# Reshaping a minibinder against an AbiEii/AbiGii family protein

The target was a nucleotidyl transferase of the AbiEii/AbiGii toxin family, from Alphaproteobacteria: MSSTTCCPTATPFASASALCSSCPTASTRLSHRSQTASVTDLVANTFGFAEMQVVSFEDLFGGKLHAAVDRQHPRDLFDVKLLYENEGLTDALFRTFLIYVASSGRPPHELIKPSFSELDEAFVKEFEGMTVAPVSLGELKDARVRLTDDLLTRLDDSAMRFLLSLHETEPDFETIGMPQAANLPAVRWKLLNLTKLKEQNPEKHTQQRHEIENILS

The starting design was a 70-residue minibinder: MSLREQFLAALAEHDIDPNAILFQPNPANIFDSRDETGEPAPLAAFTDEDGDLWAVYVENGRIRIEELEQ

Predicted structure:
Amino acid sequence: MSSTTCCPTATPFASASALCSSCPTASTRLSHRSQTASVTDLVANTFGFAEMQVVSFEDLFGGKLHAAVDRQHPRDLFDVKLLYENEGLTDALFRTFLIYVASSGRPPHELIKPSFSELDEAFVKEFEGMTVAPVSLGELKDARVRLTDDLLTRLDDSAMRFLLSLHETEPDFETIGMPQAANLPAVRWKLLNLTKLKEQNPEKHTQQRHEIENILS
Amino acid sequence: MSLREQFLAALAEHDIDPNAILFQPNPANIFDSRDETGEPAPLAAFTDEDGDLWAVYVENGRIRIEELEQ
Repeated sequence: MSSTTCCPTATPFASASALCSSCPTASTRLSHRSQTASVTDLVANTFGFAEMQVVSFEDLFGGKLHAAVDRQHPRDLFDVKLLYENEGLTDALFRTFLIYVASSGRPPHELIKPSFSELDEAFVKEFEGMTVAPVSLGELKDARVRLTDDLLTRLDDSAMRFLLSLHETEPDFETIGMPQAANLPAVRWKLLNLTKLKEQNPEKHTQQRHEIENILS
Repeated sequence: MSLREQFLAALAEHDIDPNAILFQPNPANIFDSRDETGEPAPLAAFTDEDGDLWAVYVENGRIRIEELEQ
């Protein structure tokens, strides 16, 4: 099944019509000199008319990766399979994924080292037979394993320091080469959310910090 | 009415210019998700032209926006 353009559907992604992720609005051409400015390019390209501020492949696919580790629907994993049939998880896509982690209502350890959900029922009821070429449940499970292994492999000291700084409500975006990301609205929401967590349930905040520290254990 | 149309209507009700917002979706994009405090997680967040922060929720299939205290 070829990817659809920016169209509303009757799925959970129907809310994404206000978030049209398939409508490019700006150049995504990267040069050697612009690698550290990927978030800056995102911000600079987001002030166009009638667009929902998602402007590059990395921005679009960063969100798809988040869905694949959170919701873990067969459709999400199919998109991951297609990703790995092409360029795979690049450094730029990983950094963008970390921005989506910093924008998420989920704690980082649940996204990077998720518990694998059962796929059998959703596969049969909501996915099987919907692709031009048949795709097996095993292939989707393999894509999930490959993605999570790849995320863990890429979670180096700099990325870990970033995640901990975020949890302490003082995110250091410099550690992942994205100093402009602090201005993103969902990042600002995440900081308010974590501040609320610290104030209202400090034991849970402390427990989640430990879970983040132990992702690589 | 689509969720996009509902969102645009909500912006109009608050006198917010849709061409002047900075909008960032929550990556989960799922209904009834919960945040780390156990409250409903927003679908997205945005800042209006004055820089004020807003959250976008889906409640019973309907869009609602809420200004966040900072």

The site centred on the target's helical residues from P185 to L197 and its nearby S103–P107 segment. The binder's strands gathered around target P185, while its loops reached target H66, W189 and K196.

All structures and binding effects described here were computed, not measured. Each candidate was made from the parent, the best design so far, and compared with it. Substitutions always refer to the binder.

## 1. I21Y and P27Y

Binder I21 had no steady target contact, while P27 rested against target H66, Y100, S103 and S104. The candidate scored about level with the parent, which was retained. Y21 found no partner, and Y27 kept only target S103. In a shifted pose, binder F7 and A44 reached target F47, perhaps offsetting the loss.

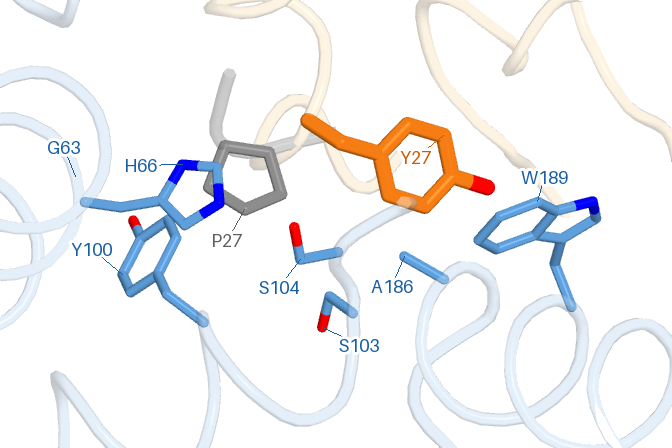
P27Y is shown near target H66, Y100 and S103, with the old side chain gray, the new one orange and target residues blue. Each close-up shows one of several predicted models, with close polar atoms joined by dashes; only those that persist from model to model count as bonds in the text.

## 2. F31V and E69I

In the binder's loops, F31 made no lasting contact and E69 only grazed target L192. The pair scored far below the parent. No reliable pose emerged, so contacts could not explain the drop.

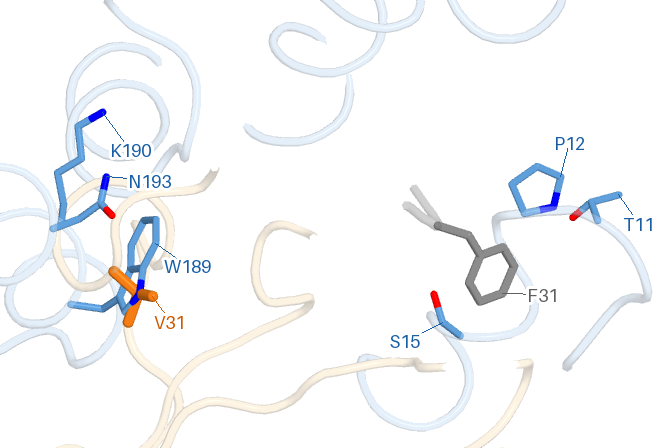
F31V is laid onto the parent's pose near target W189, K190 and N193.

## 3. F23N, A28G, A45E and L68I

Binder F23 lacked a steady partner, A28 brushed target H66 and D70, A45 met target P185 and A186, and L68 lay against target W189 and L192. These substitutions were predicted to diminish binding sharply. The binder could not be placed confidently. Glutamate may have suited the nonpolar surface poorly, but its effect was not isolated.

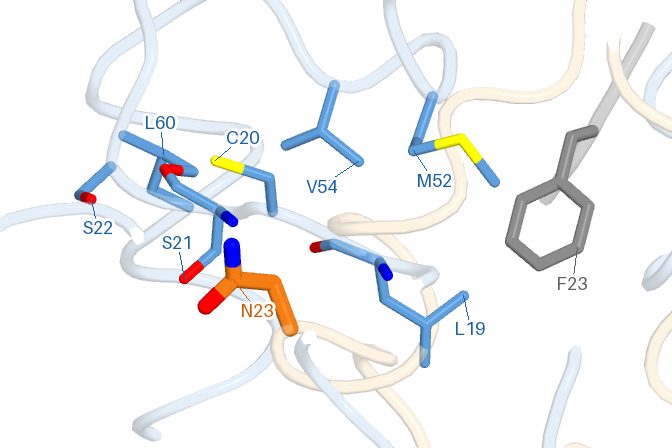
F23N is superimposed on the parent's pose near target L19, M52 and V54.

## 4. F23L and F31H

Neither binder phenylalanine touched the target consistently. This candidate scored far above the parent and replaced it.

The pose shifted, and L23 nestled against target F47, M52 and V54, forming backbone hydrogen bonds with target Q53 and V55. Binder R4, F7 and L8 reached target T46, F47 and F49, respectively, while H31 only skimmed target L42. The added nonpolar packing and backbone pairing plausibly explained the gain.

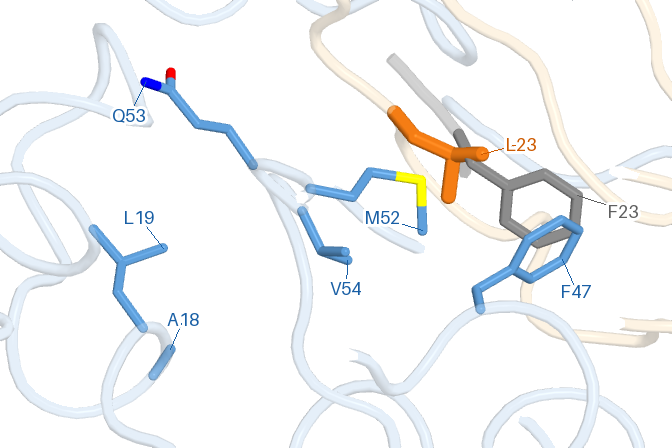
F23L is shown with target F47, M52, Q53 and V54.

## 5. L23F and N26I

Binder L23 held that packing and backbone pairing, whereas N26 lightly touched target S103 and W189. By the score, the candidate was far inferior. It yielded no dependable pose, leaving disruption of the leucine's contacts only a possible cause.

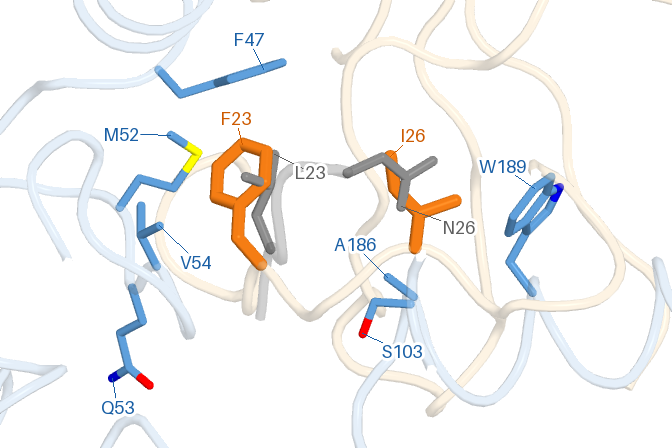
L23F and N26I are laid onto the parent's pose beside target F47, M52, S103 and W189.

## 6. L23F, D35Y, L43I and V56L

Binder L23, L43 and V56 all contacted target F47, and D35 lay against target W189 and N193. Predicted binding diminished greatly. The binder shifted, and F23, I43 and L56 had no steady contacts. Y35 met target G105 and binder E39 paired with target K196, apparently too little to replace the hydrophobic cluster.

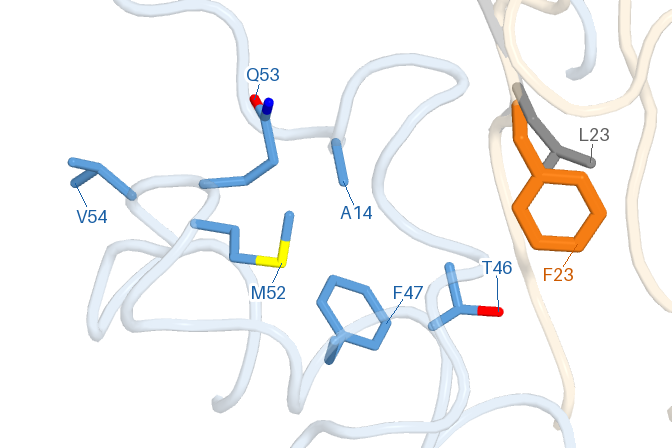
L23F appears with target T46, F47, M52 and V54.

## 7. R4H, L22T, P25I and A45L

Binder R4 touched target T46 and F49; L22, target Q53, V55 and P185; P25, target V43 and V54; and A45, target P185 and A186. The candidate scored below the parent. H4 hydrogen-bonded to the target backbone, I25 reached target F47 and L45 added target W189. However, T22 merely grazed target P185, and lost packing may have outweighed the additions.

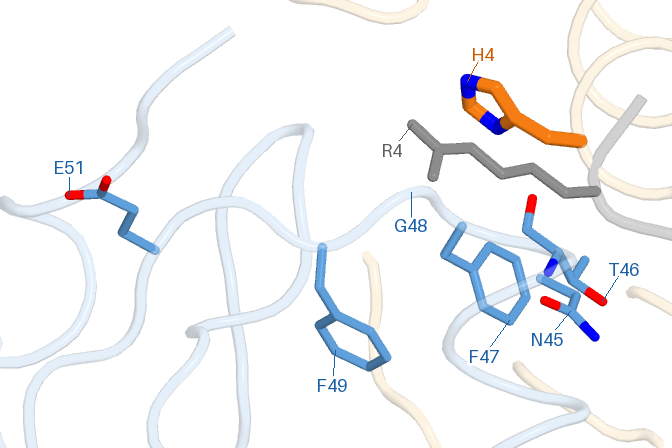
R4H is shown beside target N45, T46 and F49.

## 8. L23F

Binder L23, seated against target F47, M52 and V54, was changed alone. The result was inferior by the score. F23 only brushed target T46, and the backbone pairing disappeared. In this parent, leucine apparently fitted where the larger, rigid ring did not.

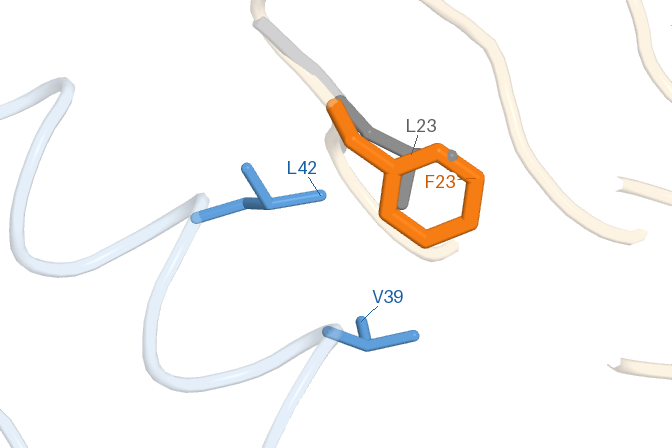
L23F is shown near target V39 and L42, with the parent laid onto the new pose.

## 9. T37D

Binder loop residue T37 leaned on target K196 and L197. Aspartate was predicted to diminish binding severely. D37 formed a salt bridge with target K196 but left L197, and binder R4 and L8 lost target F49. An exposed charge pair must compete with water and probably could not replace threonine's packing.

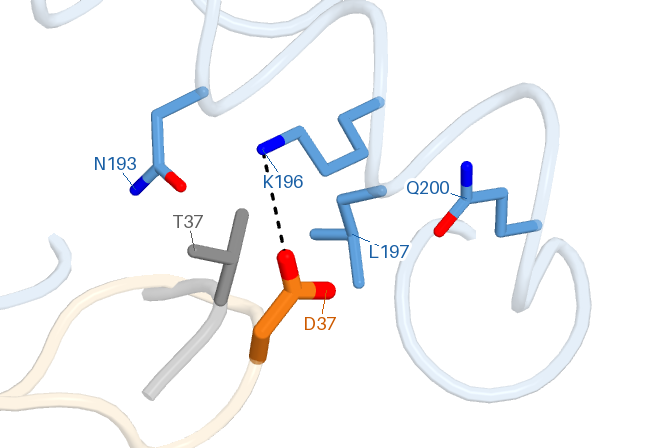
T37D appears beside target K196, L197 and Q200.

## 10. L53V

On the binder's third strand, L53 spanned target P185 and R188. Valine scored far below it. V53 retained only target R188, and the shifted binder lost its backbone bond to target V55. The shorter side chain likely lacked the reach to brace the sheet.

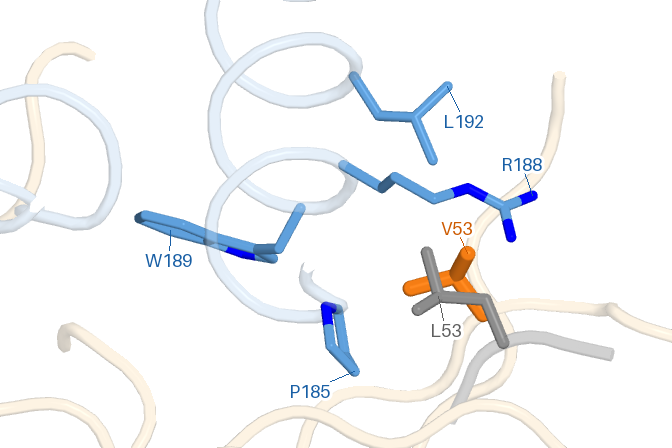
L53V is shown with target P185 and R188.

## 11. L22V

On the binder's first strand, L22 bridged target Q53, V55 and P185. This substitution was predicted to diminish binding. V22 held only target Q53, and new contacts around target F49 evidently did not compensate. Again, leucine's length seemed useful.

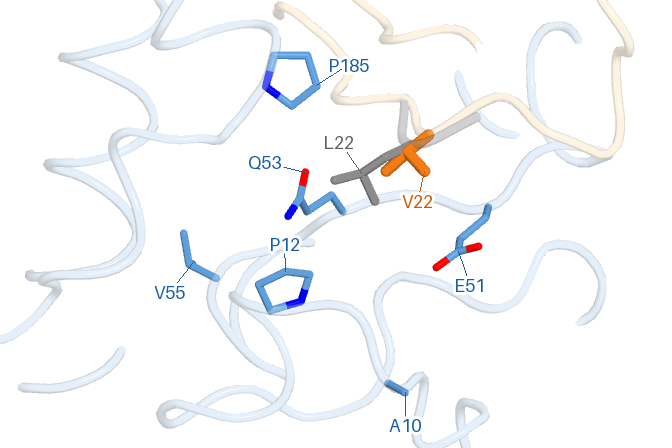
L22V appears among target Q53, V55 and P185.

## 12. T47E and Q70D

Binder T47 rested on target P185, and the terminal Q70 on target L192. The candidate was far inferior by the score. Both new acids formed salt bridges with target R188, but the earlier packing vanished and the pose moved. Drawing both toward one arginine may have displaced the binder.

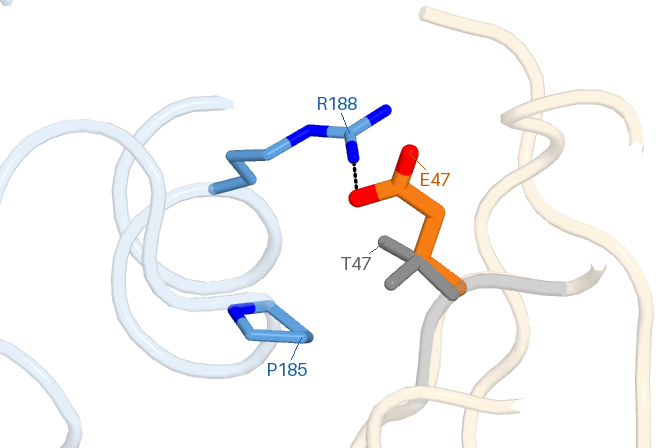
T47E is shown beside target P185 and R188.

## 13. Q24D and T37D

Binder Q24 hydrogen-bonded to target S103 and the A186 backbone, while T37 contacted target K196 and L197. Together, the substitutions scored far below the parent. D24 lost the bond to target S103, and D37 again paired with target K196. Since T37D alone had been very costly, the share due to Q24D remained unclear.

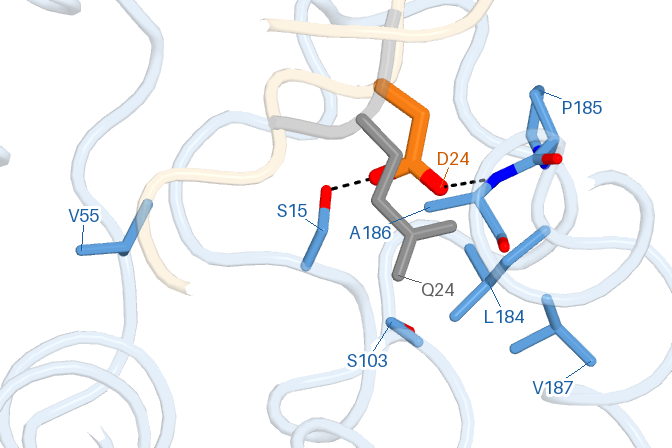
Q24D appears with target S103, P185 and A186.

## 14. L23F, N26I, A28G and L43V

Binder L23 and L43 packed around target F47. N26 grazed target S103 and W189, and A28 grazed target H66 and D70. The combination was predicted to boost binding and became the parent.

In a shifted pose, F23 met target T46 and F47, I26 covered target A186 and W189, and binder V43 touched target V39. G28 remained peripheral, but the backbone of binder P27 gained hydrogen bonds to target S104 and G105. L23F and N26I had fared badly in candidate 5, so A28G, L43V or both probably let them fit, perhaps through a more flexible loop or reduced bulk.

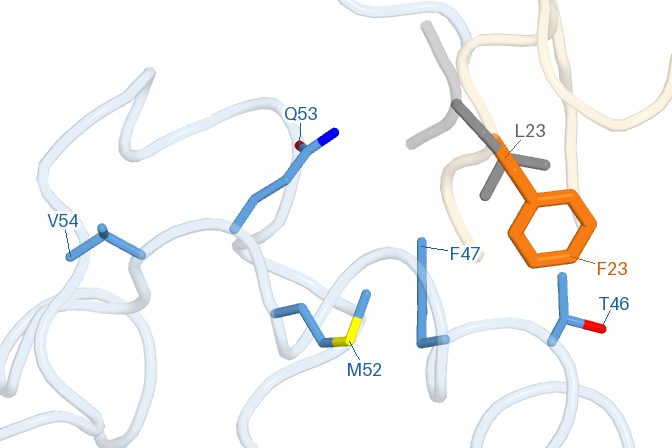
L23F is shown near target T46, F47 and M52.

## 15. R4P, L22M, P25T and I26Q

Binder R4 made only glancing contacts. L22 touched target A14 and P185; P25, target V43 and F47; and I26, target A186 and W189. The candidate scored far below its parent. P4 reached target F47, M22 kept target P185 and Q26 bonded to the target S103 backbone, but T25 disengaged. Binder P27 lost its backbone bonds, suggesting that the loop had been unseated.

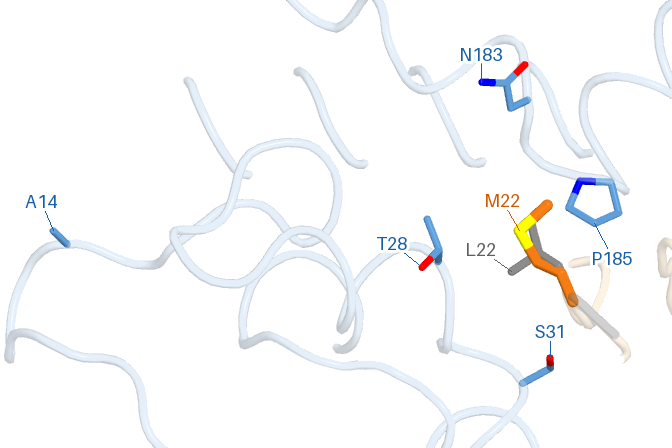
L22M appears beside target A14, N183 and P185.

## 16. E69P

Near the binder's C terminus, E69 scarcely touched target L192. Proline was superior by the score and was carried forward. P69 made the same faint contact, while the pose shifted and binder P25 left target F47. Contacts did not explain the gain, though proline may have stiffened the tail.

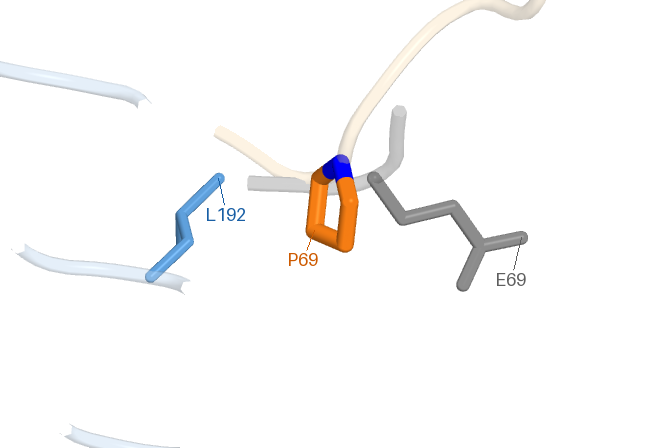
E69P is shown near target L192.

## 17. T37V

Binder T37 now lay against target K196 and Q200. Predicted binding was essentially unchanged, and the parent stayed. V37 kept both contacts and added target L197. Because valine resembles threonine in shape, the hydroxyl appeared dispensable.

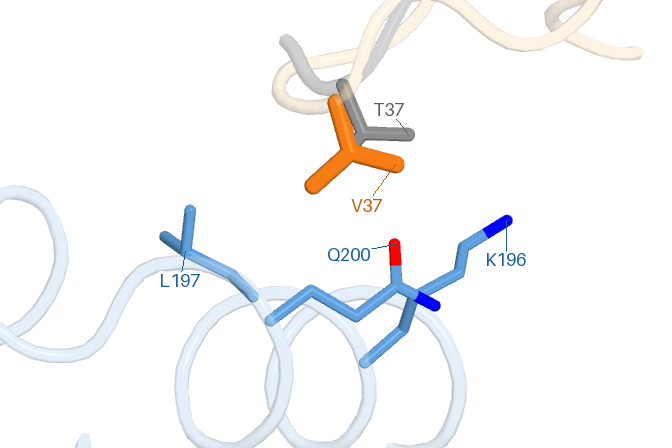
T37V appears with target K196, L197 and Q200.

## 18. F23I, I26V, E36D and F46Y

Binder F23 contacted target V43, T46 and F47; I26, target A186 and W189; and E36, target K204 and Q208. Binder F46 skimmed target P185. By the score, this candidate was far inferior.

The binder took a different pose, with I23 disengaged, V26 on target K64 and Y46 still marginal. D36 kept its partners but approached the like charge of target E110. Lost hydrophobic anchoring and repulsion may both have contributed.

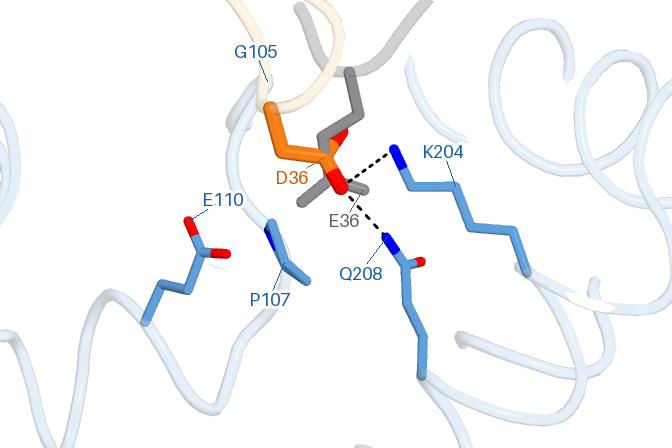
E36D is shown near target E110, K204 and Q208, with the parent laid onto the new pose.

## The resulting design

Candidate 16 was the best overall, carrying N26I, A28G, F31H, L43V and E69P: MSLREQFLAALAEHDIDPNAILFQPIPGNIHDSRDETGEPAPVAAFTDEDGDLWAVYVENGRIRIEELPQ

It scored far above the start, and its interface was predicted with confidence.

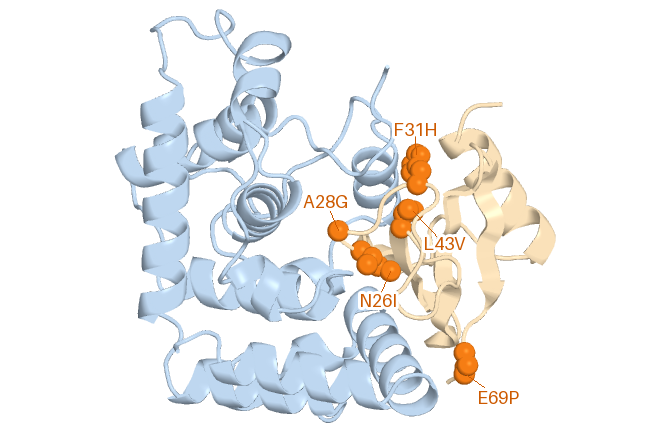
The final complex shows the target in pale blue and the binder in pale orange, with side chains that differ from the start as orange spheres.

## What the predictions favored

The predictions favored uncharged packing around target P185, supplied by binder L22, A45, T47 and L53, with leucine preferred to valine at 22 and 53. Binder Q24 added a long polar side chain that bonded to target S103 and A186. In the best design, hydrophobic I26 covered target A186 and W189, while binder P27, followed by glycine, bonded through its backbone to target S104 and G105.

Target F47 offered a second hydrophobic anchor, met by binder F7 and position 23. The preferred side chain at 23 depended on context: leucine in one parent, phenylalanine when accompanied by I26, G28 and V43 on the binder. Threonine or valine suited binder position 37, and proline suited 69.

The predictions disfavored shortening the leucines beside target P185 and trading packing for acidic side chains, as in T37D or the T47E and Q70D pair, even when new salt bridges formed.